Q: A strand glutamate, touched by both chains of an antibody Fv, marks this site on a bacterial hydrogenase formation chaperone of the HypC/HybG/HupF family.

The target is: MCLGVPGKIVDIYEKSSLRMGKVDFSGVTREACLEYVPDAQIGDYTVIHVGFAISLLSEEEAMASLETLREIVDLEDELGLNDPISGQTSTNQSTS

The starting Fv is: VH: QVQLQESGPGLVKPSETLSLTCTVSGYSTSGPYFWNWIRQPFGKGLEWMGYINFRGTPVFNPSLKNRVTISRDTSKNQFSLKLSSVTAADTAVYYCARYDIADGNWYWGQGTTVTVSS VL: DIQMTQSPSSLSASVGDRVTITCRASQDASDMLNWYQQKPGKAPKLLIYYADELASGVPSRFSGSGSGTDYTFTISSLQPEDIATYFCQQDYSDPDTFGGGTKLEIK

Here is the predicted structure of the unmutated complex.
Amino acid sequence: MCLGVPGKIVDIYEKSSLRMGKVDFSGVTREACLEYVPDAQIGDYTVIHVGFAISLLSEEEAMASLETLREIVDLEDELGLNDPISGQTSTNQSTS
Amino acid sequence: QVQLQESGPGLVKPSETLSLTCTVSGYSTSGPYFWNWIRQPFGKGLEWMGYINFRGTPVFNPSLKNRVTISRDTSKNQFSLKLSSVTAADTAVYYCARYDIADGNWYWGQGTTVTVSS
Amino acid sequence: DIQMTQSPSSLSASVGDRVTITCRASQDASDMLNWYQQKPGKAPKLLIYYADELASGVPSRFSGSGSGTDYTFTISSLQPEDIATYFCQQDYSDPDTFGGGTKLEIK
């Protein structure tokens, strides 16, 4: 949870002279301001905080981070820490 | 909970300047937001007039270029619209709205009707 | 500018019916497409954002789909309180633009 969930930048565009990005989190879309990551490119992975992209990750770094987050979710499930009714407290992958 | 409230004169004479203020409560106007003005003429659709972003950079609808000014006063949690040289075609309900980058949400004011008439 | 063509301009349906409204963008809107409900005398209320994501507190009978230039808004089972005008909005490219609206009535 301290690491943040990485998402993939799938589009970069400009609004009011701000560099903006469309970021995909396994099918869930978020917009972010890219002004703190000026080297961002489509295909890069990023972590978003309060509407800003704050770091860039390589694909390898992003996959490692996602695997760590998956391991945390799996451990919580094994120990019975996740509430089935509020299953959205874990990372959800969306195919739709 | 954020709330936006439009205020200003409901009647403006042709050729004068329409001036509206949006007062924001619950949040600072200096957050990562886009502050919009949108209008709706009676019986017609919505028209985006422009915004001012969190850095104070305004963008205006080209169809209204040279008549629109949008500014903000972060000390009063307000942002404002001026529309110069109004005609009857500018009679509409005027909304202020905040776009929040962080959650993708749009928060609208209740709207205020402005009539342009002699 | 991206122009939004919304259809139909009006429709009438019975409680329990499935209702579908479409918006077509003149060029790719990159799924930056919102759907609003507007009741008479009220401001628009956001229902769907990013083409298919349900806004907080919005009933699950409302949904959105589509990509690129073609977007669809659906009410799976129409309720009496759904009488309103519905609008799409693209916010991918300045200026933001809205569809012409669909007035929904219940028979």
């Amino acid at each position: 949870m301290c690491l943040g969930v990485p998402g993939k930048i799938v589009d970069i565009y400009e609004k009011s002279s701000l560099r903006m990005g469309k970021v995909d989190f396994s099918g869930v879309t978020r917009e972010a301001c890219l002004e703190y990551v000026p080297d961002a490119q489509i295909g890069d992975y990023t972590v978003i905080h309060v509407g800003f992209a704050i770091s860039l990750l390589s694909e390898e770094e992003a996959m490692a981070s996602l695997e760590t987050l998956r391991e945390i979710v799996d451990l919580e499930d094994e120990l019975g820490l996740n509430d089935p009714i509020s299953g959205q407290t874990s990372t959800n992958q969306s195919t739709s | 909970q954020v709330q936006l409230q439009e205020s200003g004169p409901g009647l403006v004479k042709p050729s004068e300047t329409l001036s509206l203020t949006c007062t924001v409560s619950g949040y600072s106007t200096s957050g990562p937001y886009f502050w919009n003005w949108i209008r709706q003429p009676f019986g017609k659709g919505l028209e985006w007039m422009g915004y001012i972003n969190f850095r104070g950079t305004p963008v205006f609808n080209p169809s209204l270029k040279n008549r629109v000014t949008i500014s903000r006063d972060t000390s009063k949690n307000q942002f404002s619209l001026k529309l110069s040289s109004v005609t009857a075609a500018d009679t509409a309900v005027y909304y202020c709205a905040r776009y929040d980058i962080a959650d993708g949400n749009w928060y609208w004011g209740q709207g205020t009707t402005v009539t342009v008439s002699s | 500018d991206i122009q939004m063509t919304q259809s139909p301009s009006s429709l009438s349906a019975s409680v329990g019916d499935r209702v579908t409204i479409t918006c077509r963008a003149s060029q790719d809107a990159s799924d930056m497409l919102n759907w609003y409900q507007q009741k008479p005398g009220k401001a628009p209320k956001l229902l769907i954002y990013y083409a298919d994501e349900l806004a907080s507190g919005v009933p699950s009978r409302f949904s959105g789909s589509g990509s690129g230039t073609d977007y669809t808004f659906t009410i799976s089972s129409l309720q009496p309180e759904d009488i309103a005008t519905y609008f799409c909005q693209q916010d991918y490219s300045d200026p933001d633009t809205f569809g012409g609206g669909t007035k929904l009535e219940i028979k």

How should I read the changes?

A: Each structure and each effect on binding here comes from computation, not from measurement. Numbering runs sequentially along each chain, with no antibody scheme. Binder residues are marked heavy or light, and the rest belong to the target. Each step is compared with the parent, the best design so far.

Q: What happens with heavy Y51F, in CDR-H2?

A: It is predicted to weaken binding. The tyrosine rests against target S16, in a loop, and hydrogen-bonds to its backbone. Phenylalanine keeps the contact but has no hydroxyl for the bond, which probably accounts for the loss.

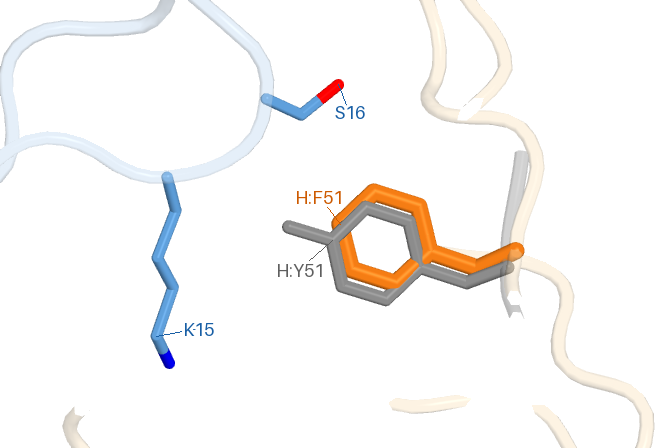
Heavy Y51F is shown by target K15 and S16, with the old side chain gray, the new one orange and target residues blue. In every panel, a dashed line is a polar contact in that particular model; the text follows the consensus of the predictions, so the two can differ.

Q: And heavy I101N, in CDR-H3?

A: That underperforms badly in silico. Isoleucine nestles among target M20, E31, A32 and G51. The asparagine variant cannot be placed reliably, so its contacts are unknown, but a polar amide plausibly suits this largely nonpolar patch poorly.

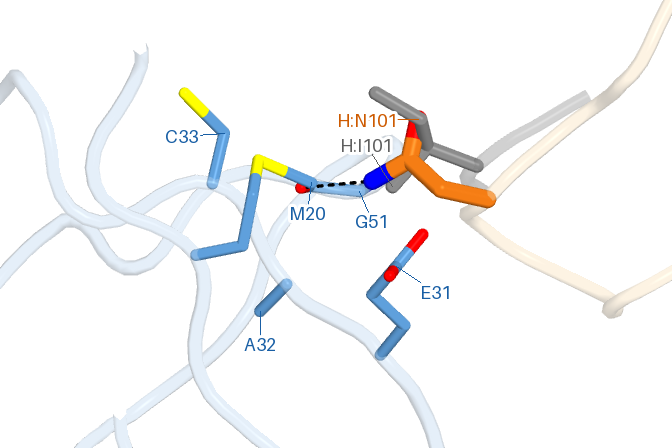
Heavy I101N is shown with target M20, E31, A32, C33 and G51.

Q: What does heavy F34Y do in CDR-H1?

A: It is expected to reduce affinity. Phenylalanine lies against target K15 and L18, whereas tyrosine keeps only K15. The added hydroxyl may push the ring away from its hydrophobic contact with the leucine.

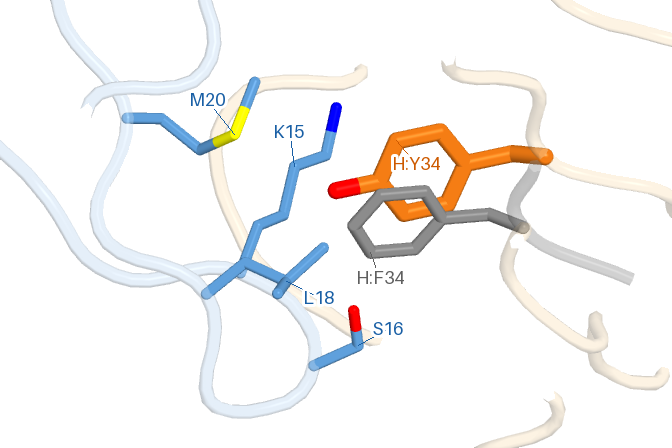
Heavy F34Y appears beside target K15, S16, L18 and M20.

Q: How about light Y92K, in CDR-L3?

A: Binding is predicted to weaken. Tyrosine touches target D11 and Y13 and hydrogen-bonds to D11. Lysine, despite a charge complementary to D11, contacts only Y13. Light D91 gains a salt bridge to K15, but other contacts with K15, L18 and K22 disappear. Charge alone seems a poor substitute for a well-placed ring and hydroxyl.

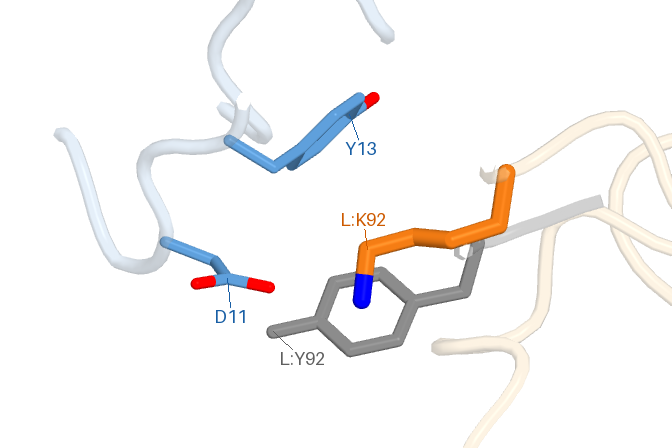
Light Y92K is drawn with target D11 and Y13.

Q: What about light S30V, in CDR-L1?

A: It underperforms the parent in silico. Serine hydrogen-bonds to target D11 and, through its own backbone, to K22. Valine keeps the backbone bond and leans on K22, but that apparently fails to repay the lost bond to the aspartate.

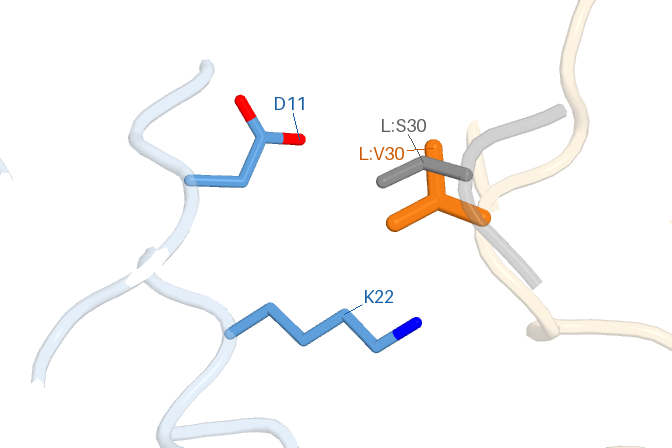
Light S30V is shown near target D11 and K22.

Q: Back in CDR-H3, how does heavy I101V fare?

A: This change is predicted to strengthen binding, and it gives the new parent. Valine meets the same target residues as isoleucine: M20, E31, A32 and G51. Elsewhere, heavy P32 gains contact with C33 while heavy R55 leaves L18. A smaller side chain that is still branched and nonpolar may let the loops seat better, though the local contacts do not establish that.

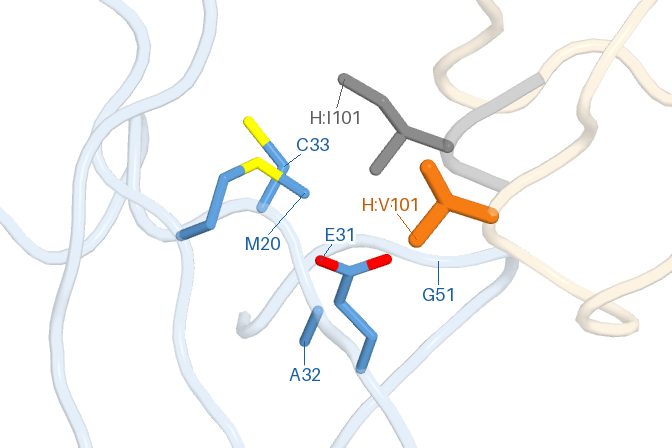
Heavy I101V appears among target M20, E31, A32, C33 and G51.

Q: And light E53H, in CDR-L2?

A: Affinity is expected to drop. In this parent the glutamate only grazes the target from G27 to R30, although it forms a salt bridge with R30 in the starting model. Histidine contacts V28 and hydrogen-bonds to the T29 backbone, while light M32 loses Y13. Giving up a negative charge near the arginine may outweigh the new contacts.

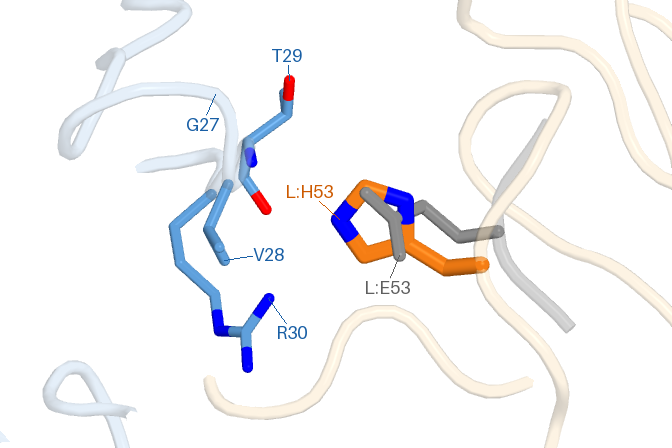
Light E53H is drawn along target G27, V28, T29 and R30.

Q: What comes of heavy S30D, in CDR-H1?

A: Predicted binding is about the same, so the parent stays. Serine skims target V50, and aspartate skims V50 and F52. Neither engages firmly, which fits a position on the rim.

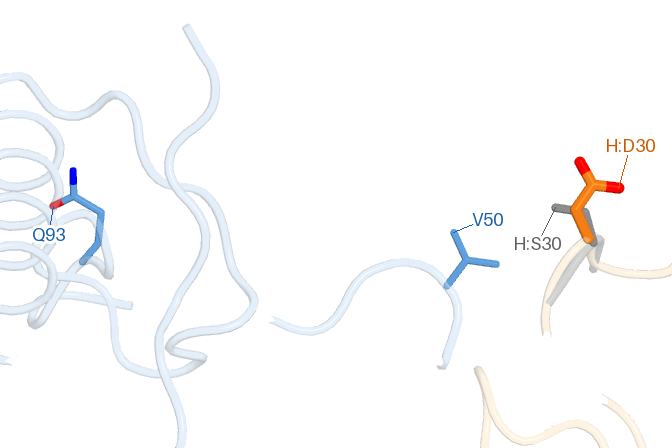
Heavy S30D is shown with target V50 and Q93.

Q: On the other chain, what about light S30E?

A: It is predicted to weaken binding sharply. Serine bonds to target D11 and K22, but the glutamate variant yields no dependable structure to compare. A longer, negative side chain beside D11 would plausibly bring both crowding and repulsion.

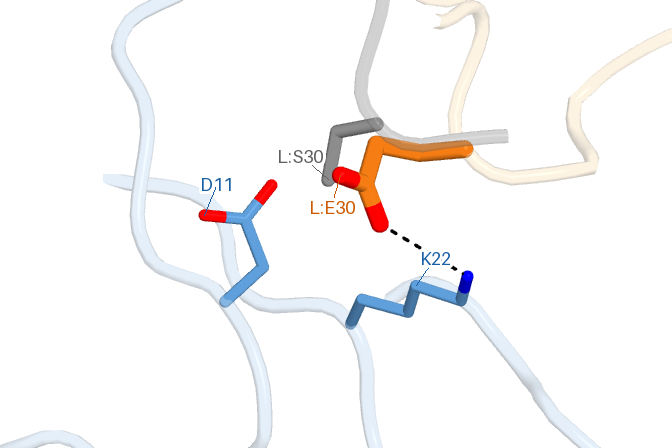
Light S30E appears beside target D11 and K22.

Q: How does heavy F34Y with light S30N/Y50W do?

A: The combination underperforms by a wide margin in silico. Heavy Y34 keeps target K15 and L18 here and adds a hydrogen bond to the K15 backbone. Light N30 still bonds to D11 but loses K22. In CDR-L2, light W50 covers T29, R30 and E31 as tyrosine does, yet lacks its bond to the E31 backbone. Heavy V101 also loses A32, and light Y92 no longer rests on D11. The bulkier residues may disturb the fit, but this step cannot apportion blame.

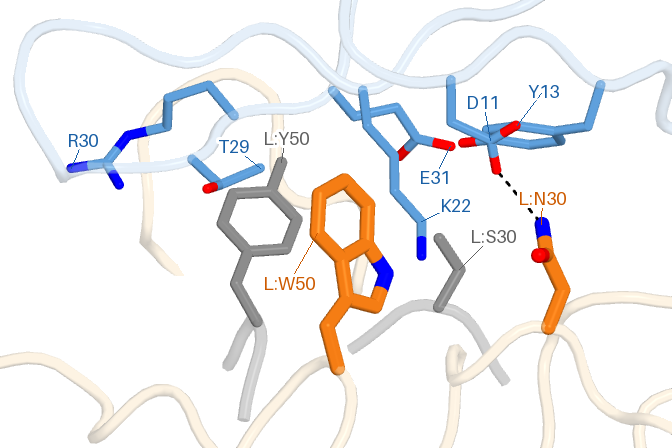
Light S30N/Y50W is drawn with target D11, Y13, K22, T29, R30 and E31.

Q: And heavy S30A with light Y50L/Y92F?

A: That set is expected to reduce affinity greatly. Heavy A30 gives up a faint touch on target V50. Light L50 merely brushes T29 and R30, losing the tyrosine's hold on E31. Light F92 keeps Y13 but loses D11, and light D94 drops its bond to the S16 backbone. Removing the tyrosines is the likely cost, though neither change is isolated.

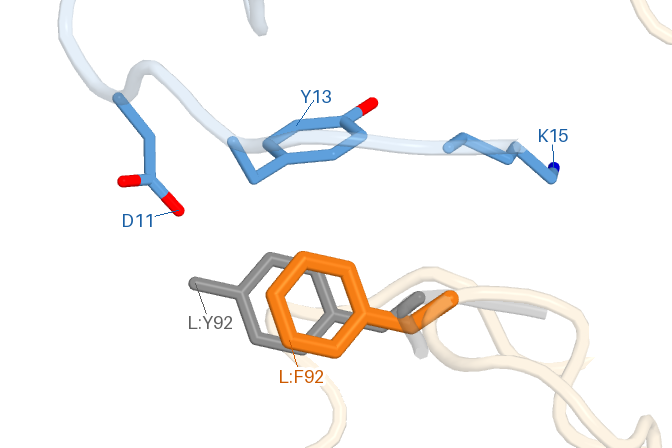
Light Y92F is shown by target D11, Y13 and K15.

Q: What is the effect of heavy F54L, in CDR-H2?

A: Weaker binding is predicted. Phenylalanine spans target L18 and F52, while leucine reaches only L18. Heavy R55 regains contact with L18, but that seems not to replace the meeting of aromatic rings.

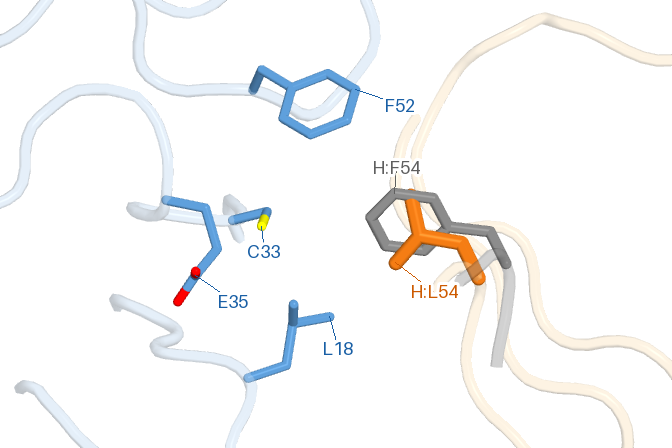
Heavy F54L appears with target L18, C33, E35 and F52.

Q: How about light D91G, in CDR-L3?

A: It performs on a par with the parent in silico and is not kept. The hydrogen bond to target K15 comes from the binder's backbone, so glycine makes it too, and heavy Y51 gains contact with K15. The aspartate side chain appears to add little on balance.

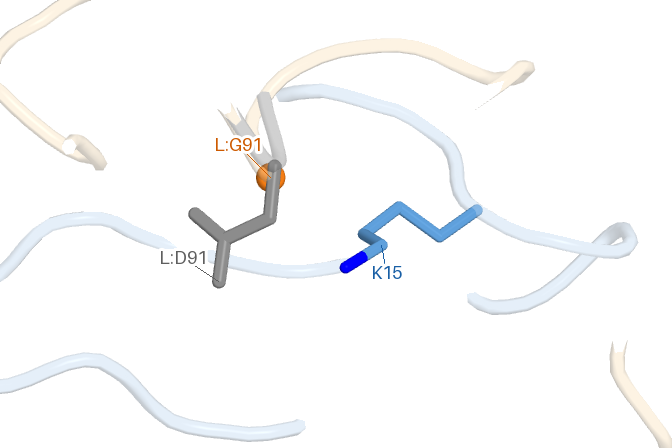
Light D91G is drawn next to target K15.

Q: What does heavy T29S do in CDR-H1?

A: It is expected to enhance affinity, and it joins heavy I101V in the parent. Threonine only grazes target V50, and serine has no lasting contact with the target, so the contacts do not explain the gain.

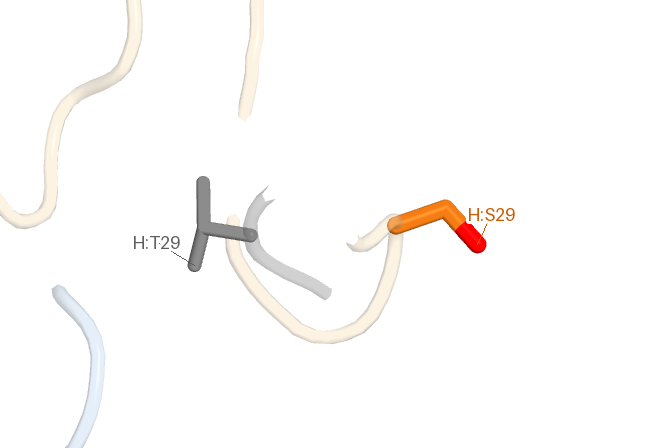
Heavy T29S is shown with the old binder laid onto the new pose and no target residue close enough to draw.

Q: And heavy N53H, in CDR-H2?

A: Expected affinity hardly moves, and the asparagine stays. Both residues touch target L18, but histidine loses the hydrogen bond to S16. Heavy R55 gains a bond to Y36, while heavy Y51 loses its bond to the S16 backbone, light D31 its contact with K22, and light E53 its salt bridge to R30. The even result is hard to read from these contacts.

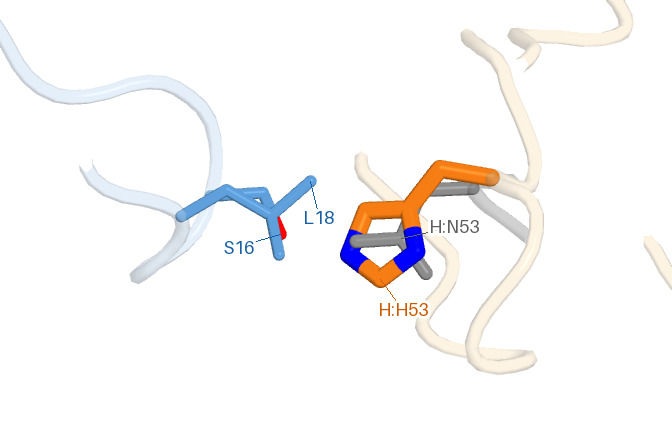
Heavy N53H appears beside target S16 and L18.

Q: How does heavy F34Y fare on the current parent?

A: Again it underperforms in silico. Tyrosine keeps target K15 and loses L18, as before. Heavy V101 also loses G51, and light D31 loses K22. The repeat suggests that this spot prefers a ring without a hydroxyl.

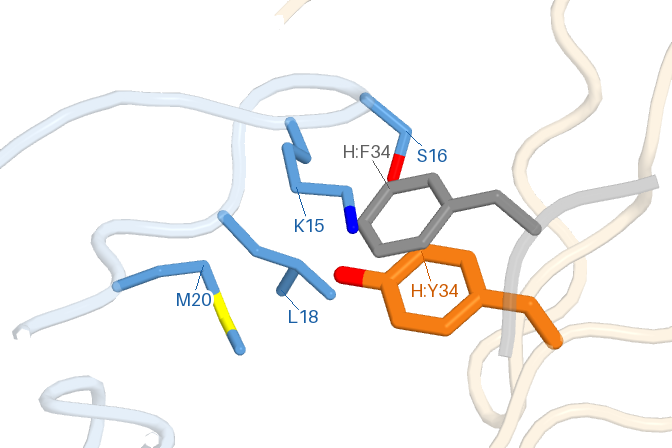
Heavy F34Y is drawn with target K15, S16, L18 and M20.

Q: What about heavy W35L/Y99K/N105I?

A: Together they outperform the parent in silico and are all carried forward. In CDR-H3, heavy Y99 hydrogen-bonds to target E31, and lysine replaces that bond with a salt bridge. Heavy positions 35 in CDR-H1 and 105 in CDR-H3 make no stable target contact before or after. Heavy Y51 gains contact with K15 and a bond to S16, and heavy R55 bonds to Y36. Pairing with the glutamate's charge is an attractive explanation, but the other changes could help by reshaping the loops.

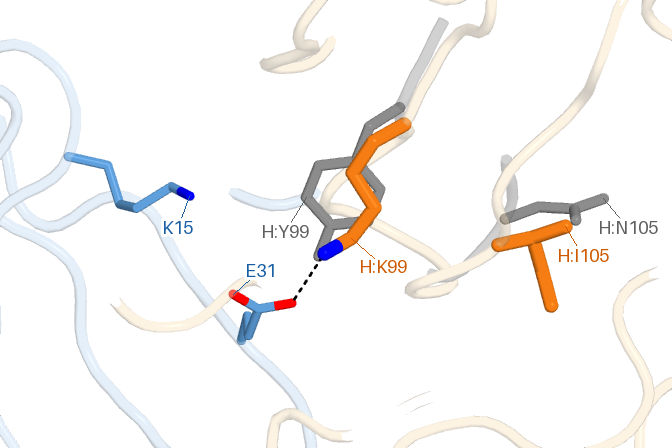
Heavy Y99K/N105I is shown with target K15 and E31.

Q: And heavy V59I, in CDR-H2?

A: Binding is predicted to stay much the same, so valine remains. Either side chain rests against target S16, and the extra carbon finds no new partner.

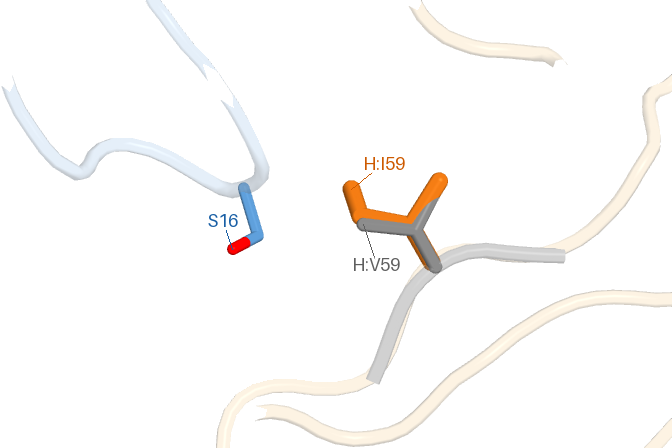
Heavy V59I appears next to target S16.

Q: Which design comes out best overall?

A: The one carrying heavy T29S/W35L/Y99K/I101V/N105I, with the light chain unchanged. It far outperforms the start in silico, and its interface is modelled with confidence.

Its sequence is: VH: QVQLQESGPGLVKPSETLSLTCTVSGYSSSGPYFLNWIRQPFGKGLEWMGYINFRGTPVFNPSLKNRVTISRDTSKNQFSLKLSSVTAADTAVYYCARKDVADGIWYWGQGTTVTVSS VL: DIQMTQSPSSLSASVGDRVTITCRASQDASDMLNWYQQKPGKAPKLLIYYADELASGVPSRFSGSGSGTDYTFTISSLQPEDIATYFCQQDYSDPDTFGGGTKLEIK

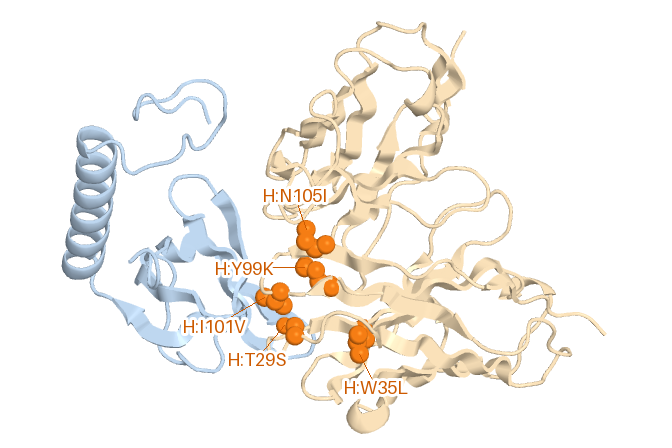
The whole final complex is shown with the target pale blue, the binder pale orange and side chains that differ from the start as orange spheres.

Q: So what does this target want from a binder?

A: The predictions favor nonpolar contacts from the heavy chain: a compact valine at heavy 101 against target M20, A32 and G51, phenylalanine at heavy 34 against K15 and L18, and phenylalanine at heavy 54 across L18 and F52. Around these they favor hydroxyl-bearing residues, with heavy Y51 bonding to the S16 backbone, light Y50 to the E31 backbone, and light S30 and light Y92 to D11.

The best model also matches charges. Heavy K99 pairs with target E31 and heavy R55 with E35, while light D31 meets K22, light E53 meets R30, and light D94 and light D96 meet K15. Most of these pairs are not probed individually, and the case for heavy K99 and light Y50 rests on combined changes.

Heavy 30, 53 and 59 and light 91 tolerate the single changes tried without benefit. The predictions argue against a polar amide at heavy 101, an acid at light 30, an added hydroxyl at heavy 34, losing the ring at heavy 54, and removing the hydroxyls that bond to target D11 and S16.